The site on bacterial large ribosomal subunit protein bL21 posed a problem of mixed chemistry: acidic side chains, lysines, small hydrophobic residues and strand backbone all lay close together, and an antibody Fv had to accommodate them at once. All structures and binding effects described here were predicted by computer, and none was measured at the bench.

Target sequence: MYAIIKTGGKQYRVAEGDVITIEKLEAAAEESVTFDEVLTVVNDGDVKVGAPLVDGAKVTGKVLEHGKAKKILVFKYKAKSNYRRRQGHRQPFTKVRIESIQA

Starting Fv: VH: EVQLVESGGGLVQPGGSLRLSCAASGFDIKYRVMHWVRQAPGKGLEWVASIYADVDETSYADSVKGRFTISADTSKNTAYLQMNSLRAEDTAVYYCARLIYHRGVTVTGQNSAYWGQGTLVTVSS VL: DIQMTQSPSSLSASVGDRVTITCRASQSISNYSLAWYQQKPGKAPKLLIYSASTLQSGVPSRFSGSRSGTDFTLTISSLQPEDFATYYCQQANNMYVYTFGQGTKVELK

The predicted pose of the binder on its target:
Amino acid sequence: MYAIIKTGGKQYRVAEGDVITIEKLEAAAEESVTFDEVLTVVNDGDVKVGAPLVDGAKVTGKVLEHGKAKKILVFKYKAKSNYRRRQGHRQPFTKVRIESIQA
Amino acid sequence: EVQLVESGGGLVQPGGSLRLSCAASGFDIKYRVMHWVRQAPGKGLEWVASIYADVDETSYADSVKGRFTISADTSKNTAYLQMNSLRAEDTAVYYCARLIYHRGVTVTGQNSAYWGQGTLVTVSS
Amino acid sequence: DIQMTQSPSSLSASVGDRVTITCRASQSISNYSLAWYQQKPGKAPKLLIYSASTLQSGVPSRFSGSRSGTDFTLTISSLQPEDFATYYCQQANNMYVYTFGQGTKVELK
Repeated sequence: MYAIIKTGGKQYRVAEGDVITIEKLEAAAEESVTFDEVLTVVNDGDVKVGAPLVDGAKVTGKVLEHGKAKKILVFKYKAKSNYRRRQGHRQPFTKVRIESIQA
Repeated sequence: EVQLVESGGGLVQPGGSLRLSCAASGFDIKYRVMHWVRQAPGKGLEWVASIYADVDETSYADSVKGRFTISADTSKNTAYLQMNSLRAEDTAVYYCARLIYHRGVTVTGQNSAYWGQGTLVTVSS
Repeated sequence: DIQMTQSPSSLSASVGDRVTITCRASQSISNYSLAWYQQKPGKAPKLLIYSASTLQSGVPSRFSGSRSGTDFTLTISSLQPEDFATYYCQQANNMYVYTFGQGTKVELK
């Protein structure tokens, strides 16, 4: 069984036991979280597709840790010339273990 | 139970400084975004600043950038708003808050916003 | 920047009236970004509705929230004496930066 969930403007294909890295949450490690945007649930050929969300679907997870991603070197070009603009940026993230998927 | 208690409000002259405190209980401020929201007399709510201490991220409204500094002491479970170069238009009740942010994920069993009772800052000659 | 334009700025109503308050977003936003608050004089705001339509625990069922396009609506189906207050919408596109509507004052006629 797996689900397609949406969080932080991104979609994730998840199954129980999966660890996903998502946009930083307001949660401490070991806290339980609920993913409210469940787009699809697939269970052994039974496919529930949301319009836009699957009614009654519930995906829960457990916060494992938080962090910031490694710096990303960002390049930007102007229309009349090539130039480089170095930008140090680290995206905050949360790692979550998927604990259950209920359809 | 979650409680937020503001202190440090008072009367101050234009150009002066004041430091507000927000003592939190019932949760660890390190893992929640703490906010300051103000309300001028007879006016609406205006968001002022936020801090997420766990990742050392701060944000400010344009109206206070460069003059106000939000900070947190996680060992005291307390947030602060240092207000410098105060102006008459900064006169308001200042609330400390945990606001509701819901983007498809919530902490199970915690779906609320929490506000202190506010502290009055008056900037007047 | 996303602007929230709240209307009306004030209204007068009687106990039992149906009251509607609208917040219009300057661009499309998620239902999850939108909350409604009630504030009585001298008190901090109180959360009524989050995620545009989800009623906060302990809030009477006469309150409801709905959406049509960029218009979000708070409805009080039958106004009660304790509902005379100022109401605000709140928008947050991220966990750090928030915007409030300018408020709607609901007064006894």

Residues were numbered sequentially along each chain. H: and L: mark the antibody's heavy and light chains, and residues without a prefix belong to the target. The starting Fv served as the initial running best.

The first design carried H:D54→V in CDR-H2, where the aspartate had formed a salt bridge with K24. The interface after this mutation was plausibly as stable as before. The valine lay against H66, while L:M95 and L:Y96 took over packing on K24 from H:Y52 and H:V55. The salt bridge appeared replaceable. The mutation was not kept.

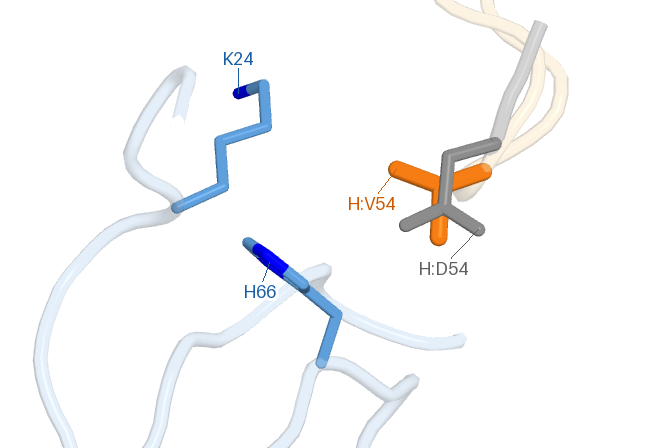
H:D54→V beside K24 and H66, with the old side chain gray, the new one orange and target residues blue. The close-ups each come from a single predicted structure, whose polar contacts are dashed; the description keeps to bonds found in a majority of the models.

The next design combined H:V33→T, H:Y52→W and H:G104→N, one in each heavy-chain CDR. The valine had held E26 through packing and a backbone hydrogen bond, the tyrosine had touched K24 and bonded to the L25 backbone, and the glycine had paired backbones with D36. The predicted interaction was preserved as in the running best. H:T33 added a hydrogen bond to E26, H:W52 covered K24 and E26, and H:N104 reached K6, T7 and E37 while retaining the D36 pairing. Packing lost at H:R32 and H:H102 may have offset these gains. The set was dropped.

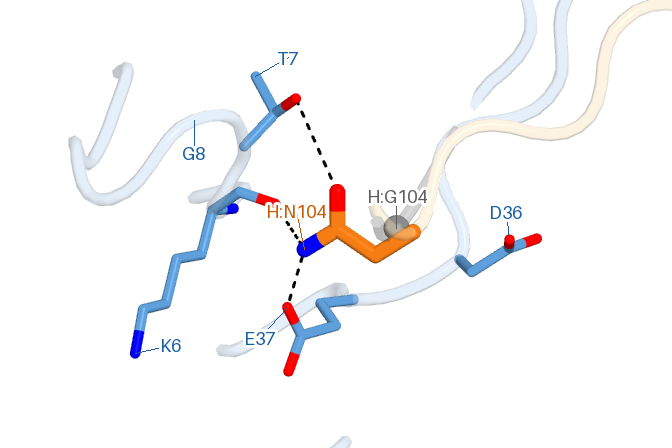
H:G104→N with K6, T7, G8, D36 and E37.

H:Y31→H changed a CDR-H1 ring that had rested on A28. It seemed to leave predicted affinity intact. Histidine rested on the same alanine, suggesting that a smaller ring sufficed for this contact. The tyrosine stayed.

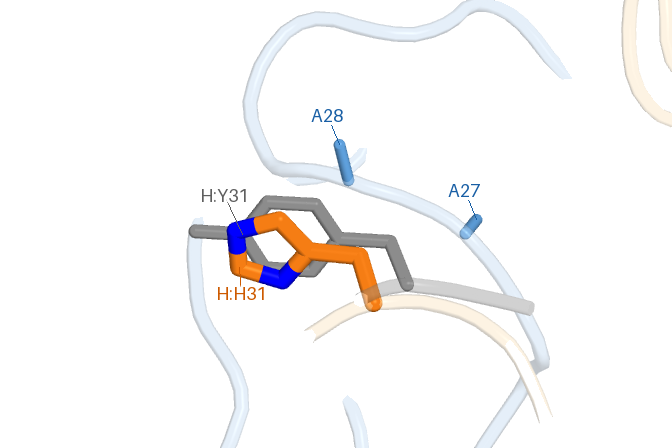
H:Y31→H near A27 and A28.

H:V107→E altered a CDR-H3 valine that had packed against A27 and E31. The mutant was expected to bind the target far less avidly than the running best. The glutamate gave up that packing and sat close to E31, so charge repulsion probably compounded the loss of a nonpolar contact. It was discarded.

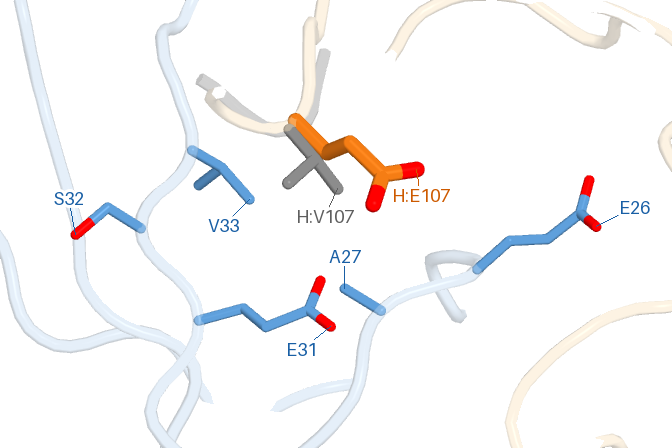
H:V107→E among E26, A27, E31, S32 and V33.

H:H102→Y replaced a CDR-H3 histidine that had packed on D36 and hydrogen-bonded to it. The modelled interface after this mutation was plausibly more stable. Tyrosine also bonded to D36 but gained no partner, so the contacts did not explain the improvement, although a phenolic hydroxyl is a good donor to a carboxylate. This design became the running best.

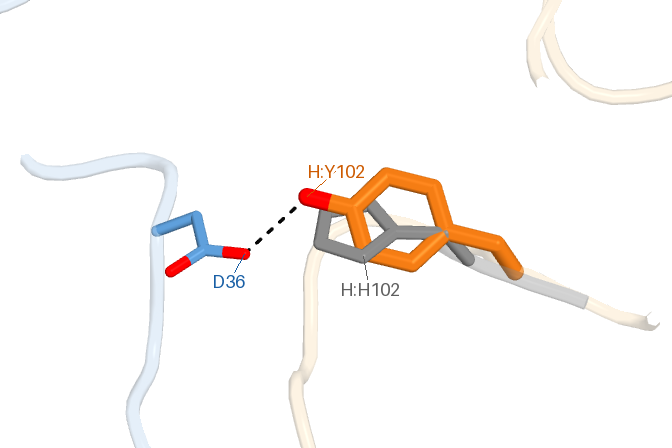
H:H102→Y beside D36.

H:R32→P, H:E57→D and H:Y102→W were then made together. The CDR-H1 arginine had packed on E26, bonded to its backbone and formed a salt bridge with E31. The CDR-H2 glutamate had only grazed K68, and the tyrosine had bonded to D36. Once these mutations were made, the predicted interaction was undermined. H:D57 gained a salt bridge with K68, and H:W102 retained the D36 bond while packing on D36 and E37. However, H:P32 kept only its packing on E26, and the H:D54 salt bridge with K24 disappeared. Lost polar contacts may have outweighed the gains, but no single mutation could be blamed. None was kept.

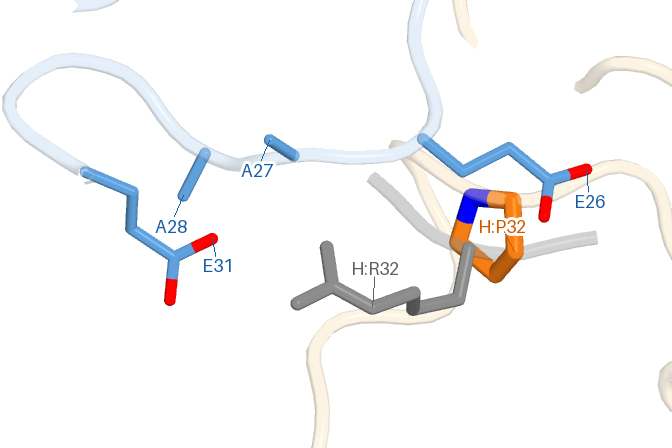
H:R32→P with E26, A27, A28 and E31.

H:Y52→F removed the hydroxyl from a CDR-H2 residue that had packed on K24 and E26 and bonded to the L25 backbone. It seemed to enhance predicted affinity. Phenylalanine retained the packing without that bond, and in CDR-H3 both the H:R103 backbone and H:V105 gained contact with T7. A nonpolar group may have suited the aliphatic stems of K24 and E26, with the hydroxyl not repaying the cost of shedding its water. The mutation joined H:Y102 in the running best.

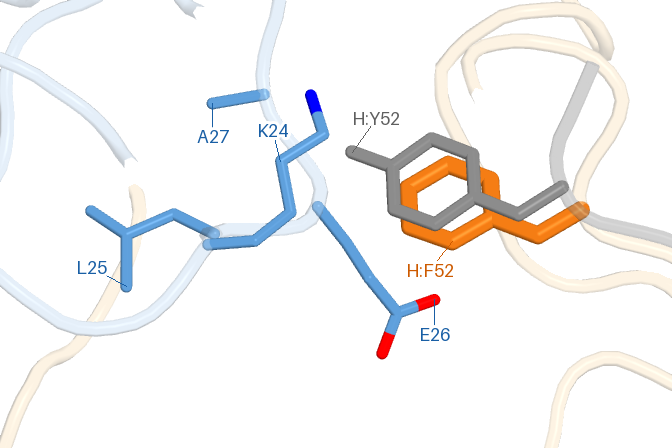
H:Y52→F alongside K24, L25, E26 and A27.

H:V55→A trimmed a CDR-H2 valine that had touched K24, K68 and P92 and bonded to K68 through its backbone. The mutant was expected to bind about as well as the running best. Alanine retained the K24 contact and the backbone bond, so the remaining packing probably contributed little. Valine was retained.

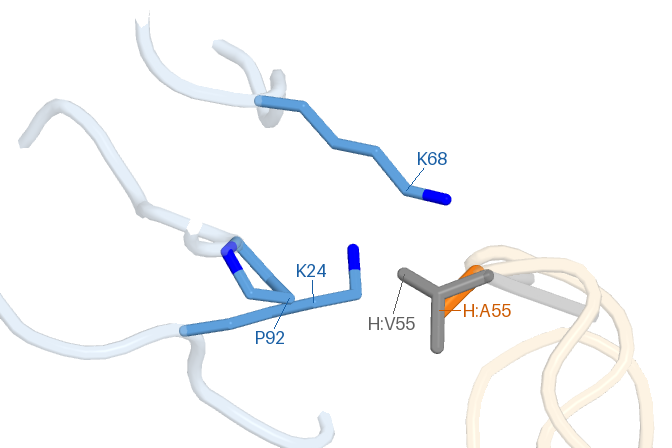
H:V55→A with K24, K68 and P92.

Another design combined H:V33→I, H:D54→G and L:Y32→A. The valine had engaged E26, the aspartate had packed and paired its charge with K24, and the CDR-L1 tyrosine had packed on and hydrogen-bonded to E37. The resulting interface was plausibly much less stable. Isoleucine preserved the E26 contacts, but neither glycine nor alanine held the target steadily, and the T7 contacts were lost. Stripping side chains from two separate patches was a likely cause, though their shares were unresolved. The design was set aside.

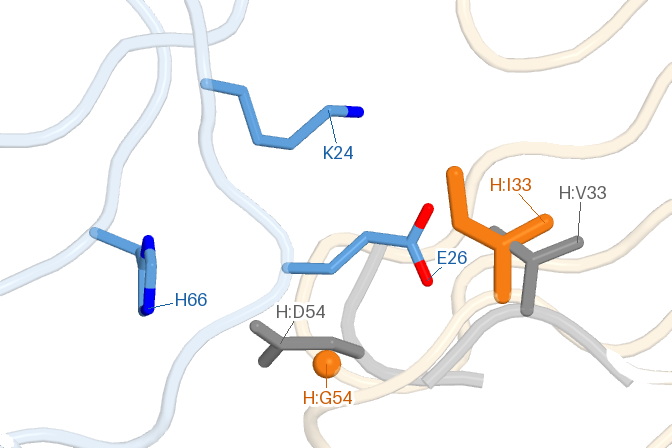
H:V33→I and H:D54→G near K24, E26 and H66.

H:D54→E lengthened the acidic side chain paired with K24. With this mutation, the computed interaction was essentially preserved. Glutamate retained the salt bridge and touched H66, while H:V55 lost its K24 packing and its backbone bond to K68. Like the earlier valine, it suggested that this position had some latitude. Aspartate stayed.

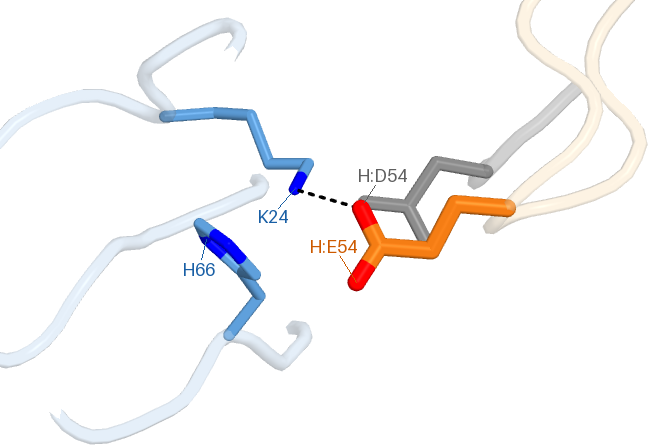
H:D54→E with K24 and H66.

H:V33→P, H:D54→Y and H:E57→M came next. The valine had packed on E26 and bonded to it through the backbone, the aspartate had paired with K24, and the glutamate had lacked a lasting partner. Together they seemed to diminish predicted affinity sharply. The Fv shifted on the target, with H:Y54 lying across K24, L25 and E26, and neither H:P33 nor H:M57 making stable contact. Proline has no amide hydrogen to donate, which may have broken the E26 anchor, but the bulky tyrosine could also have driven the shift. All were discarded.

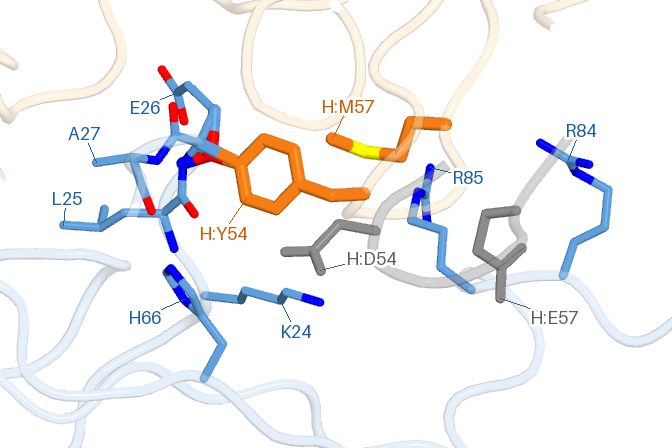
H:D54→Y and H:E57→M with K24, L25, E26, A27, H66, R84 and R85.

H:F52→M exchanged the ring covering K24 and E26 for a flexible side chain. The mutant was predicted to bind much as the running best did. Methionine touched only K24, and H:E57 and L:Y96 gained packing on P92, while the salt bridge from H:R32 to E31 was lost. Nonpolar character may have mattered more here than aromaticity. Phenylalanine was retained.

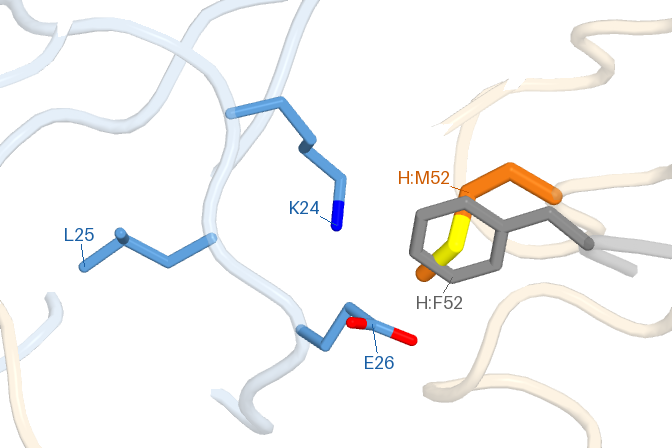
H:F52→M beside K24, L25 and E26.

H:R32→K, H:V33→T and H:R103→L were introduced together. H:R32 had engaged E26 and E31, and H:V33 had held E26. H:R103, paired with E23 in the starting Fv, by now made only a backbone bond to T7. The modelled interface after these mutations was plausibly more stable. H:K32 kept just the bond to the E26 backbone. H:T33 retained its backbone bond and added hydrogen bonds to K24 and E26, while H:L103 kept the T7 bond and both packed and paired backbones with G8. Nearby, H:Y31, H:F52 and H:D54 settled against H66, and H:D54 lost its salt bridge. The new contacts may have outweighed the lost charge pairs, but credit belonged to the set, especially as H:T33 had already appeared in a neutral combination. All three entered the running best.

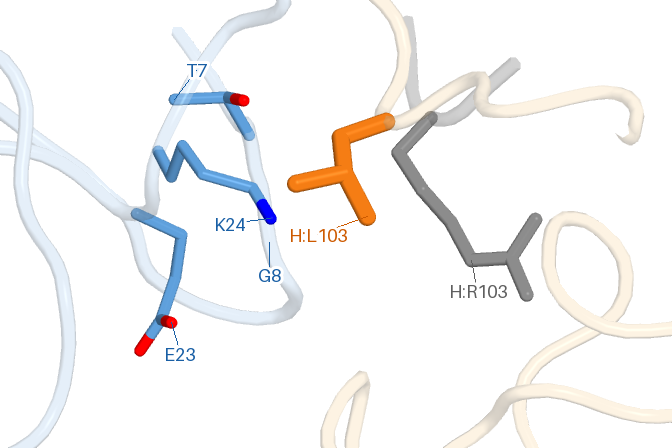
H:R103→L with T7, G8, E23 and K24.

L:Y32→F removed the hydroxyl from the tyrosine that had packed on and bonded to E37. Once it was made, the predicted interaction was preserved. The ring still packed on E37, and H:T108 gained a bond to the S32 backbone, so the hydroxyl appeared dispensable. The mutation was not adopted.

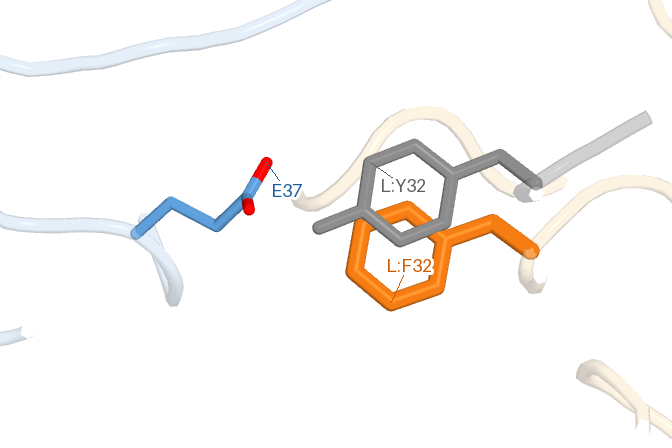
L:Y32→F beside E37.

H:Y101→H changed a CDR-H3 tyrosine that had packed on K24 and E26 and bonded to the K24 backbone. It seemed to leave computed affinity intact. Histidine touched only E26, and new packing of H:K32 on E26 may have compensated. The tyrosine stayed.

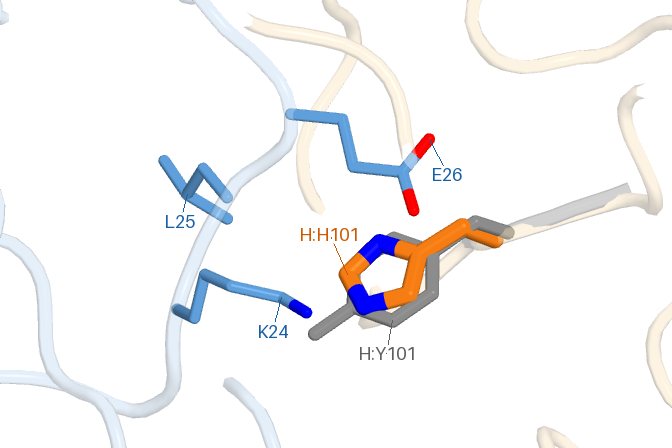
H:Y101→H near K24, L25 and E26.

The best design overall carried H:R32→K, H:V33→T, H:Y52→F, H:H102→Y and H:R103→L, with the light chain unchanged. It was predicted to bind far better than the starting Fv, through a confidently modelled interface.

Final Fv: VH: EVQLVESGGGLVQPGGSLRLSCAASGFDIKYKTMHWVRQAPGKGLEWVASIFADVDETSYADSVKGRFTISADTSKNTAYLQMNSLRAEDTAVYYCARLIYYLGVTVTGQNSAYWGQGTLVTVSS VL: DIQMTQSPSSLSASVGDRVTITCRASQSISNYSLAWYQQKPGKAPKLLIYSASTLQSGVPSRFSGSRSGTDFTLTISSLQPEDFATYYCQQANNMYVYTFGQGTKVELK

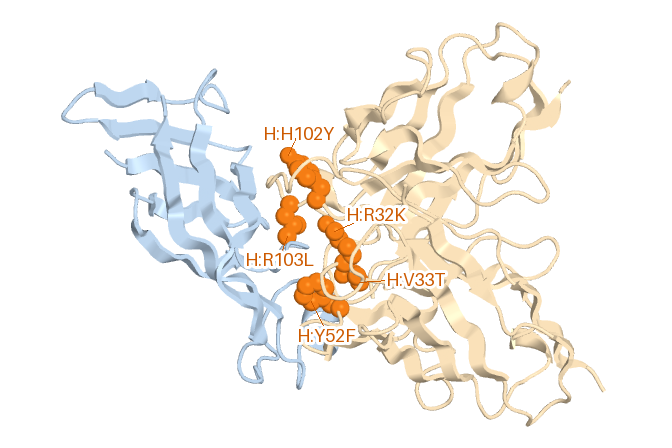
The final complex, with the target pale blue, the Fv pale orange and side chains that differ from the start shown as orange spheres.

Taken together, the predictions favored a binder that gripped two neighboring stretches of the target. At K24 and E26, they favored nonpolar packing from phenylalanine or methionine at H:52, a ring at H:101, and an intact backbone donor at H:33, where threonine also offered side-chain hydrogen bonds. Along V33 to D36, the favored designs kept backbone pairing through H:G104 and H:T106, hydrophobic H:V105 against L25, V33 and F35, and a small nonpolar residue at H:107 beside A27. Tyrosine was preferred over histidine at H:102 facing D36, and either tyrosine or phenylalanine served at L:32 against E37. Lysine at H:32 and leucine at H:103 were supported only together with H:T33.

Individual salt bridges often appeared expendable, and H:31, H:54 and H:55 each tolerated substitution. The clearest thing to avoid was a negative charge at H:107 beside E31. With less certainty, because they were tested only in combinations, the predictions also disfavored proline at H:32 or H:33, tyrosine at H:54, and cutting back the side chains at H:54 and L:32 together.